The surface covered by this nanobody is rich in acidic side chains. It belongs to a GNAT family acetyltransferase from Sphingobacterium, and it spans helices studded with glutamate and aspartate, adjoining strands, and loops bearing aromatic rings.

The target sequence is: MVLIRAYELRDRDVVLNIMQENIPAYFAQDEKEDLKYYLDFEMQQFFVLEVDNRVVACSGITVELEEHRAVICWDMVLPAEQGKGYGKKLLEHRIAILKELKTIDRIIVRTSQRTYLFYQKNGFVLNQIVKDYWAKDFDLYSMELLS

The starting nanobody is: QVQLVETGGGLVQPGGSLRLSCTASGFDFKYFGMNWVRQAPGKGLEWLSGISGRGGETYYADSVKGRFTISRDNAKNTLYLQMNSLQPDDTAVYFCAKEKYHRGPPDYSLSLLDYWGQGTQVTVSS

Structure prediction before any mutation:
Amino acid sequence: MVLIRAYELRDRDVVLNIMQENIPAYFAQDEKEDLKYYLDFEMQQFFVLEVDNRVVACSGITVELEEHRAVICWDMVLPAEQGKGYGKKLLEHRIAILKELKTIDRIIVRTSQRTYLFYQKNGFVLNQIVKDYWAKDFDLYSMELLS
Amino acid sequence: QVQLVETGGGLVQPGGSLRLSCTASGFDFKYFGMNWVRQAPGKGLEWLSGISGRGGETYYADSVKGRFTISRDNAKNTLYLQMNSLQPDDTAVYFCAKEKYHRGPPDYSLSLLDYWGQGTQVTVSS
Repeated sequence: MVLIRAYELRDRDVVLNIMQENIPAYFAQDEKEDLKYYLDFEMQQFFVLEVDNRVVACSGITVELEEHRAVICWDMVLPAEQGKGYGKKLLEHRIAILKELKTIDRIIVRTSQRTYLFYQKNGFVLNQIVKDYWAKDFDLYSMELLS
Repeated sequence: QVQLVETGGGLVQPGGSLRLSCTASGFDFKYFGMNWVRQAPGKGLEWLSGISGRGGETYYADSVKGRFTISRDNAKNTLYLQMNSLQPDDTAVYFCAKEKYHRGPPDYSLSLLDYWGQGTQVTVSS
């Protein structure tokens, strides 16, 4: 049974573990502190995906209200559960929420060269590359959803 | 309350060097990128350099690349700008500024800098 629900504080350790399991393939170790800060101080809407009562994926939305945009953020799937469409389910869930907001003109994602193809296949267009932005060998790929 | 205080400005001869410091308080310094911006007399604001929160990535405007070096000490909540080979055109008030968003992209738009220091005067003259 696949269920998407809002993140709760009890999920913090499993979400940090999902990130740890994606290091170094998709994130640098230094980025784990950024996720901790996000979960503790910056989180707006954050979601987990459960399979048979086990959290296997997470993702979030950050609204940058003064810039009239929403950012798709922290998309992670446990490696053993990748390739099963869970990332796409979480993406579609969040895009549906965001399309109901009247104050948002743009939906963007800030990802890396390691994952940008997923977003490209789901309607995002690459606008900017910044080498080594996240860490050495982890470039910023800034992408935007076409309307 | 966020505060940024620049020090280290002054008068220097052409070809000289200065090191600016910016002491930060009121926010979790290591999580935010920091930037140096200058304003020459009668001119607009010019972005010079930026550094990520953990100090792993640095960025420079072409006008200062190779001459200026940005750095930070997160244990001291201090941002630095080492300025070498100074020329009269470098005469300006130099500001440090905090990026609005944790993990925001590098952006030459100054609107993404939410808090600014009062600035320190650098004068390059014979």

Residues are numbered sequentially along each chain, without an antibody numbering scheme. All structures and changes in binding described here come from computation, not from laboratory measurement. Each step mutates the baseline, the best design so far, and is judged against it.

The first step changes arginine 54 to tyrosine in CDR2 and arginine 103 to serine in CDR3. The variant is predicted to bind far more weakly. In the baseline, both arginines form salt bridges with target Asp34, and Arg103 also pairs with the target's Glu31 and lies against its Trp74 and Trp134. Removing two positive charges from this acidic patch is a plausible cause, though their shares cannot be separated.

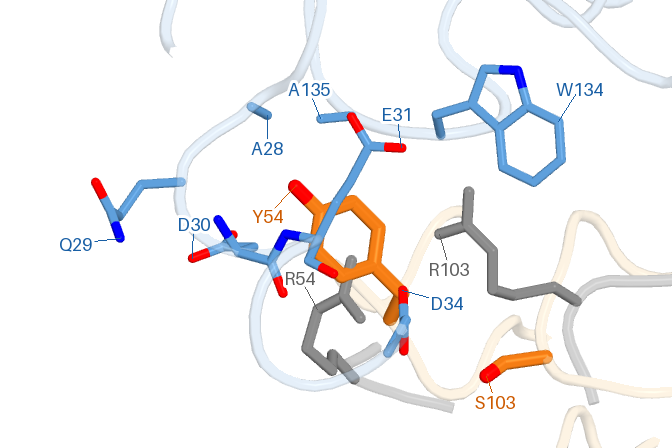
Arginine 54 to tyrosine and arginine 103 to serine are overlaid on the baseline pose, with old side chains gray, new ones orange, and target residues, including Glu31, Asp34 and Trp134, blue. Only one of the repeated predictions is pictured each time, with dashes for its possible hydrogen bonds; a bond that most other predictions lack is treated as absent in the text.

Step two combines tyrosine 101 to lysine with arginine 103 to lysine, both in CDR3, and underperforms badly in silico. Binder Tyr101 rests on target Glu64 and Glu67, hydrogen bonding to the latter. The variant cannot be placed reliably on the target. Since lysine offers neither a ring nor arginine's flat guanidinium group, positive charge alone appears insufficient at one or both positions.

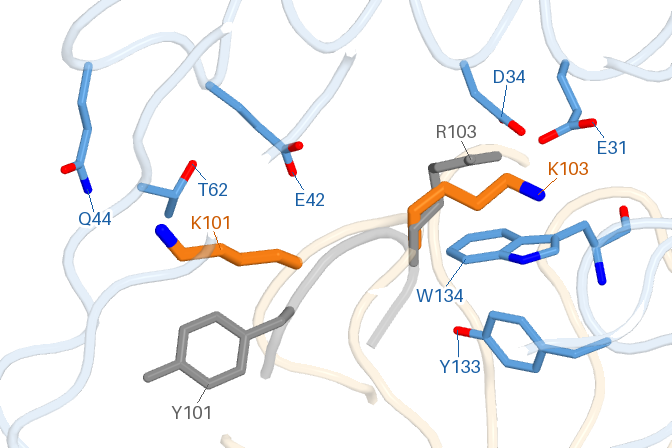
Tyrosine 101 to lysine and arginine 103 to lysine appear with target Glu31, Asp34, Glu42 and Trp134.

Mutating histidine 102 to glutamate, in CDR3, greatly weakens predicted binding. The histidine hydrogen bonds to target Asp34 and Glu42 while leaning on target Tyr37. No dependable complex emerges for the variant, but a carboxylate set between two others would be expected to repel them.

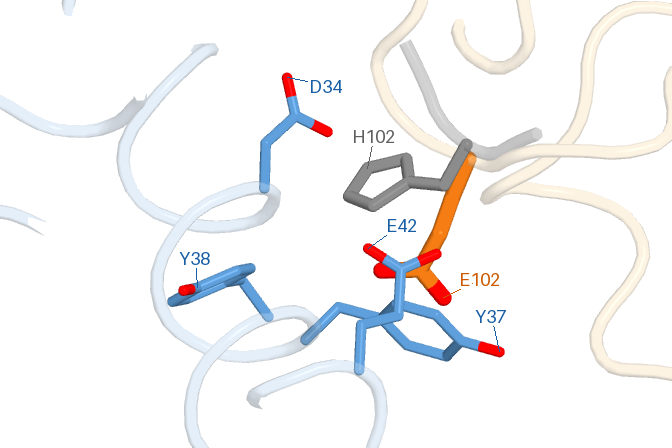
Histidine 102 to glutamate is overlaid on the baseline pose among target Asp34, Tyr37 and Glu42.

The fourth step pairs tyrosine 31 to phenylalanine in CDR1 with tyrosine 101 to leucine, and it underperforms by a wide margin in silico. One mutation removes a hydroxyl from a ring touching target Tyr37, while the other removes the whole ring that meets target Glu64 and Glu67. The second is the larger chemical change, but the variant's placement is uncertain and neither mutation is isolated.

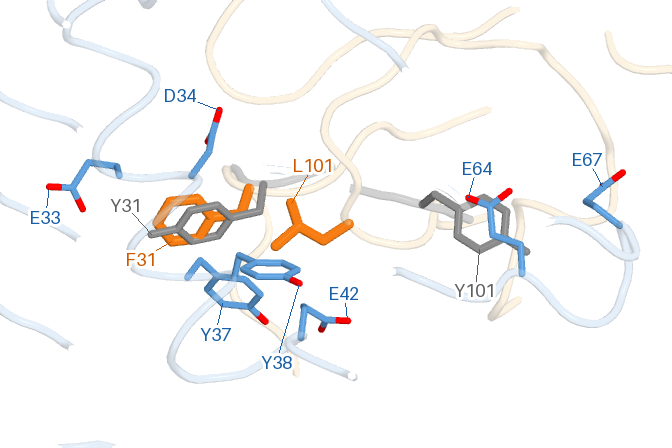
Tyrosine 31 to phenylalanine and tyrosine 101 to leucine are shown with target Tyr37, Glu64 and Glu67.

Next comes histidine 102 to lysine, which is predicted to bind much more weakly. A cation might seem suited to target Asp34 and Glu42, yet the model finds no convincing arrangement. A flexible chain ending in one amine probably cannot replace a compact ring that bridges two acids.

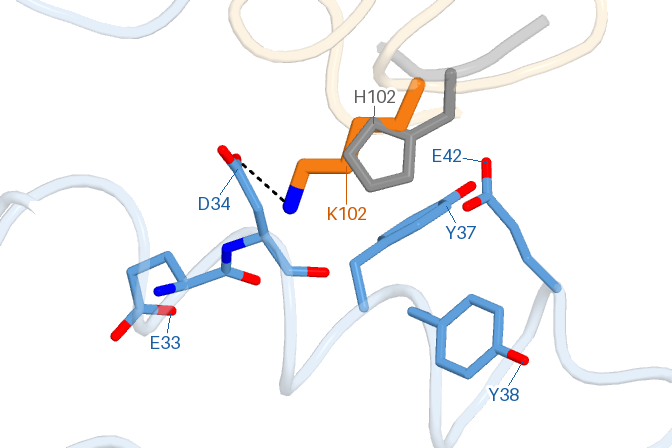
Histidine 102 to lysine is drawn beside target Asp34, Tyr37 and Glu42.

With arginine 54 to asparagine and histidine 102 to valine, the sixth step heavily underperforms in silico. Both original residues engage target Asp34. Asparagine cannot form the salt bridge, and valine's side chain cannot form the hydrogen bonds, so either loss could explain why no trustworthy complex is obtained. The starting design remains the baseline.

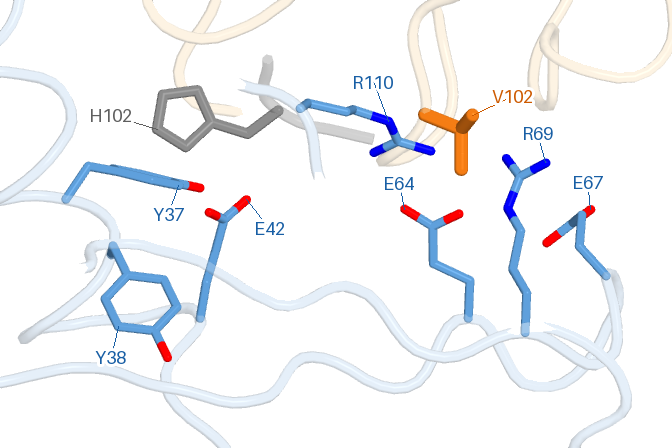
Histidine 102 to valine is overlaid on the baseline pose with target Tyr37, Tyr38 and Glu42.

Step seven changes aspartate 28 to tyrosine and tyrosine 31 to phenylalanine, both in CDR1. This variant is predicted to bind far more tightly and becomes the baseline. Previously, each position touches only Tyr37 of the target. Now Tyr28 reaches target Phe41 as well, and Phe31 extends its contact to target Glu33 and Asp34. Broader packing along the helix and one less negative charge near an acidic surface may both help, though the credit belongs to the pair. The presence of Phe31 here suggests that leucine was the liability in step four.

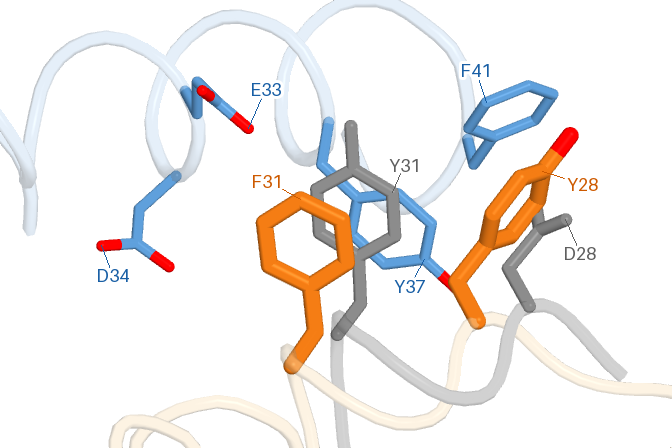
Aspartate 28 to tyrosine and tyrosine 31 to phenylalanine appear with target Glu33, Asp34, Tyr37 and Phe41.

In CDR3, tyrosine 101 to asparagine together with glycine 104 to serine gives much weaker predicted binding. The baseline's Tyr101 lies against target Glu64 and Glu67, and its Gly104 backbone hydrogen bonds to target Tyr133. Asparagine covers less surface, and serine may crowd or reshape the loop, but there is no reliable structure of the variant to distinguish these explanations.

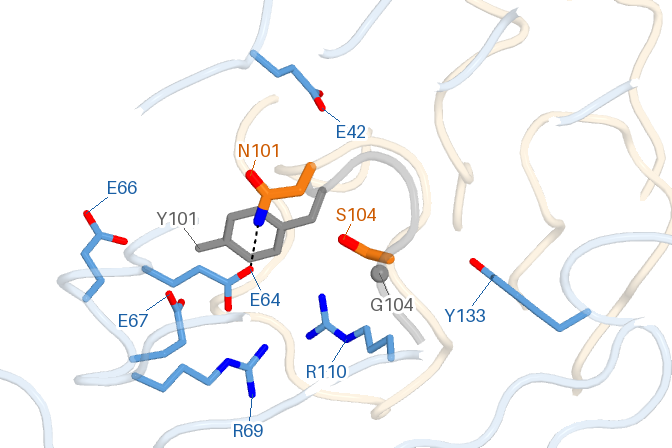
Tyrosine 101 to asparagine and glycine 104 to serine are shown with target Glu64, Glu67 and Tyr133.

The ninth step, tyrosine 101 to phenylalanine alone, underperforms in silico. Either ring contacts target Glu64 and Glu67, so the contacts do not explain the difference. The hydroxyl may suit these polar surroundings, although the starting design's hydrogen bond to Glu67 is not seen in this baseline.

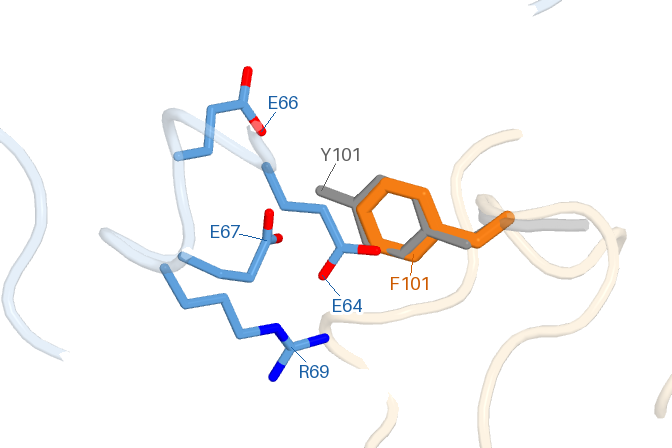
Tyrosine 101 to phenylalanine is drawn with target Glu64, Glu66, Glu67 and Arg69.

Changing lysine 100 to arginine in CDR3 yields a nanobody predicted to bind more weakly. Lysine forms salt bridges with target Glu66 and Glu67, whereas arginine merely rests against Glu66. Elsewhere, binder Arg54 loses its packing against target Asp30. The charge is unchanged, so the bulkier group probably fits this pair of acids less well.

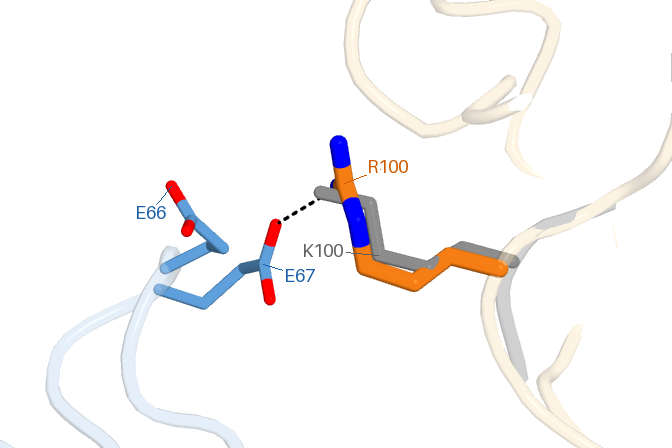
Lysine 100 to arginine appears beside target Glu66 and Glu67.

Step eleven mutates lysine 30 to arginine in CDR1 and underperforms sharply in silico. The lysine's salt bridge with target Glu33 gives way to a glancing contact. This ion pair, too, seems to depend on the reach and shape of the side chain.

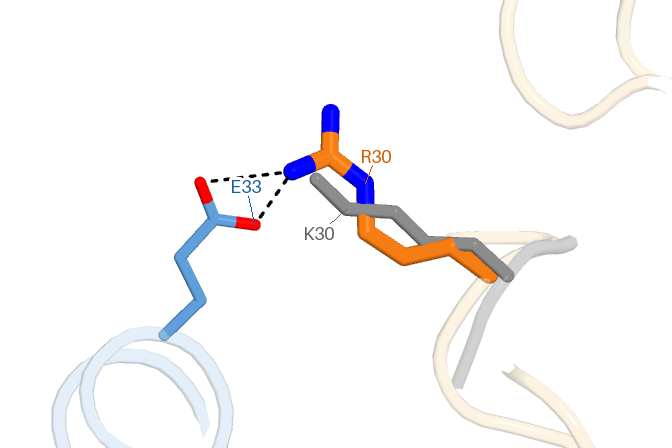
Lysine 30 to arginine is shown with target Glu33.

Step twelve mutates proline 105 to aspartate in CDR3; it outperforms the baseline in silico and is carried forward. Proline simply sits against target Arg110. Aspartate keeps that contact, adds a salt bridge to the same arginine, and hydrogen bonds to target Ser142, while binder Pro106 gains contact with target Leu140. The likely lesson is that charge matching is local: even a largely acidic surface can have a basic spot that welcomes a carboxylate.

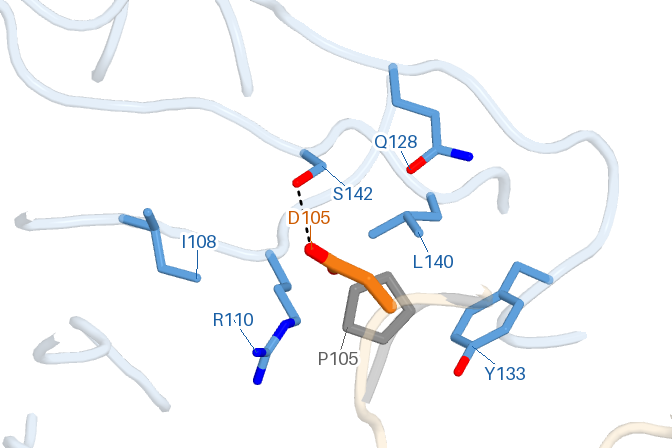
Proline 105 to aspartate is drawn with target Arg110, Leu140 and Ser142.

When tyrosine 101 to phenylalanine is combined with histidine 102 to glycine, the design is predicted to bind far more weakly. Phe101 keeps target Glu64 but loses Glu67, to which this baseline's tyrosine hydrogen bonds, and Gly102 makes no lasting contact. The disturbance reaches CDR1, where Tyr28 shifts from target Phe41 toward Glu33, and Lys30 and Phe31 lose their hold on that glutamate. The drop exceeds that of phenylalanine alone on an earlier baseline, which implicates the missing histidine.

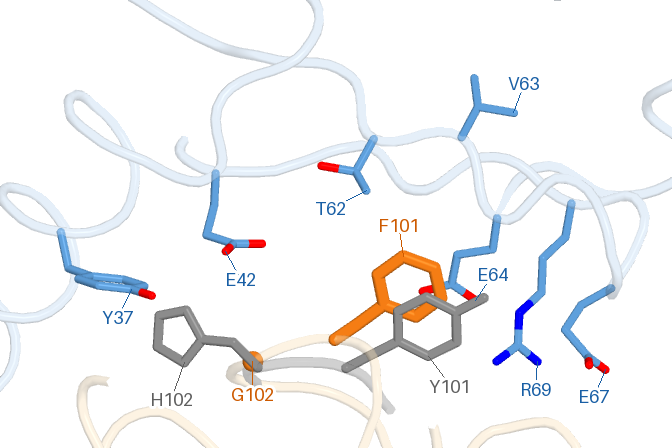
Tyrosine 101 to phenylalanine and histidine 102 to glycine appear with target Tyr37, Glu42, Glu64 and Glu67.

The fourteenth step, lysine 100 to proline with histidine 102 to leucine, greatly underperforms in silico. These nonpolar side chains can reproduce neither the salt bridges to target Glu66 and Glu67 nor the hydrogen bonds to target Asp34 and Glu42. Proline may also strain the loop, though the variant's binding mode remains unresolved.

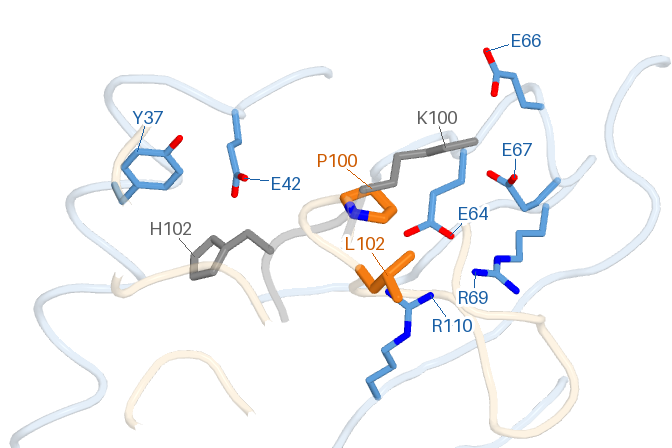
Lysine 100 to proline and histidine 102 to leucine are overlaid on the baseline pose with target Tyr37, Glu42, Glu66 and Glu67.

In CDR2, serine 52 to threonine is predicted to tighten binding, and the mutation is kept. Serine has no consistent partner, whereas threonine meets the ring of target Tyr133. Its extra methyl group probably fills a small gap while the hydroxyl is preserved.

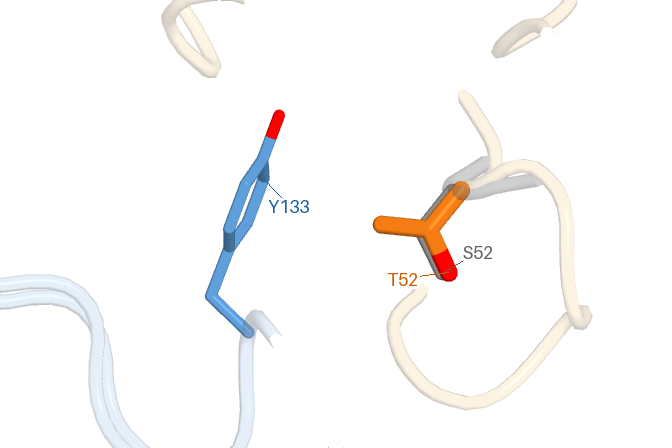
Serine 52 to threonine is shown beside target Tyr133.

The best design of the series carries aspartate 28 to tyrosine, tyrosine 31 to phenylalanine, serine 52 to threonine and proline 105 to aspartate. It is predicted to bind far more tightly than the starting nanobody, through a confidently modelled interface.

Its sequence is: QVQLVETGGGLVQPGGSLRLSCTASGFYFKFFGMNWVRQAPGKGLEWLSGITGRGGETYYADSVKGRFTISRDNAKNTLYLQMNSLQPDDTAVYFCAKEKYHRGDPDYSLSLLDYWGQGTQVTVSS

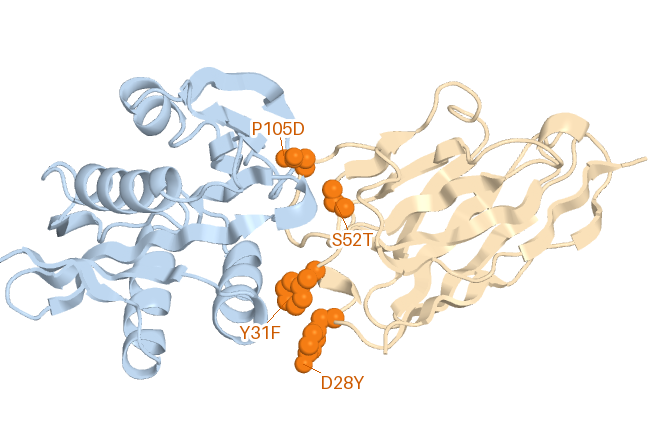
The whole final complex shows the target in pale blue and the nanobody in pale orange, with side chains that differ from the start as orange spheres.

For this target, the predictions favor a CDR3 that meets the acidic helices with closely fitted polar groups. The clearest case is binder His102, which spans target Asp34 and Glu42; neither glutamate nor lysine can stand in for it. Lysine is preferred to arginine at binder position 100, facing target Glu66 and Glu67, and tyrosine to phenylalanine at 101. Binder Arg54 and Arg103 converge on target Asp34 and, like Gly104, appear worth keeping, although all three are tested only in paired mutations. Position 105 favors aspartate, which in the final model pairs with target Arg69 and Arg110.

Around this core, the predictions favor aromatic rings at binder positions 28 and 31 against the helix bearing target Tyr37 and Phe41, lysine at 30 for target Glu33, and threonine at 52 against target Tyr133. They argue against placing an acid between the target's acids, stripping polar groups from positions 100 to 102, and treating lysine and arginine as interchangeable.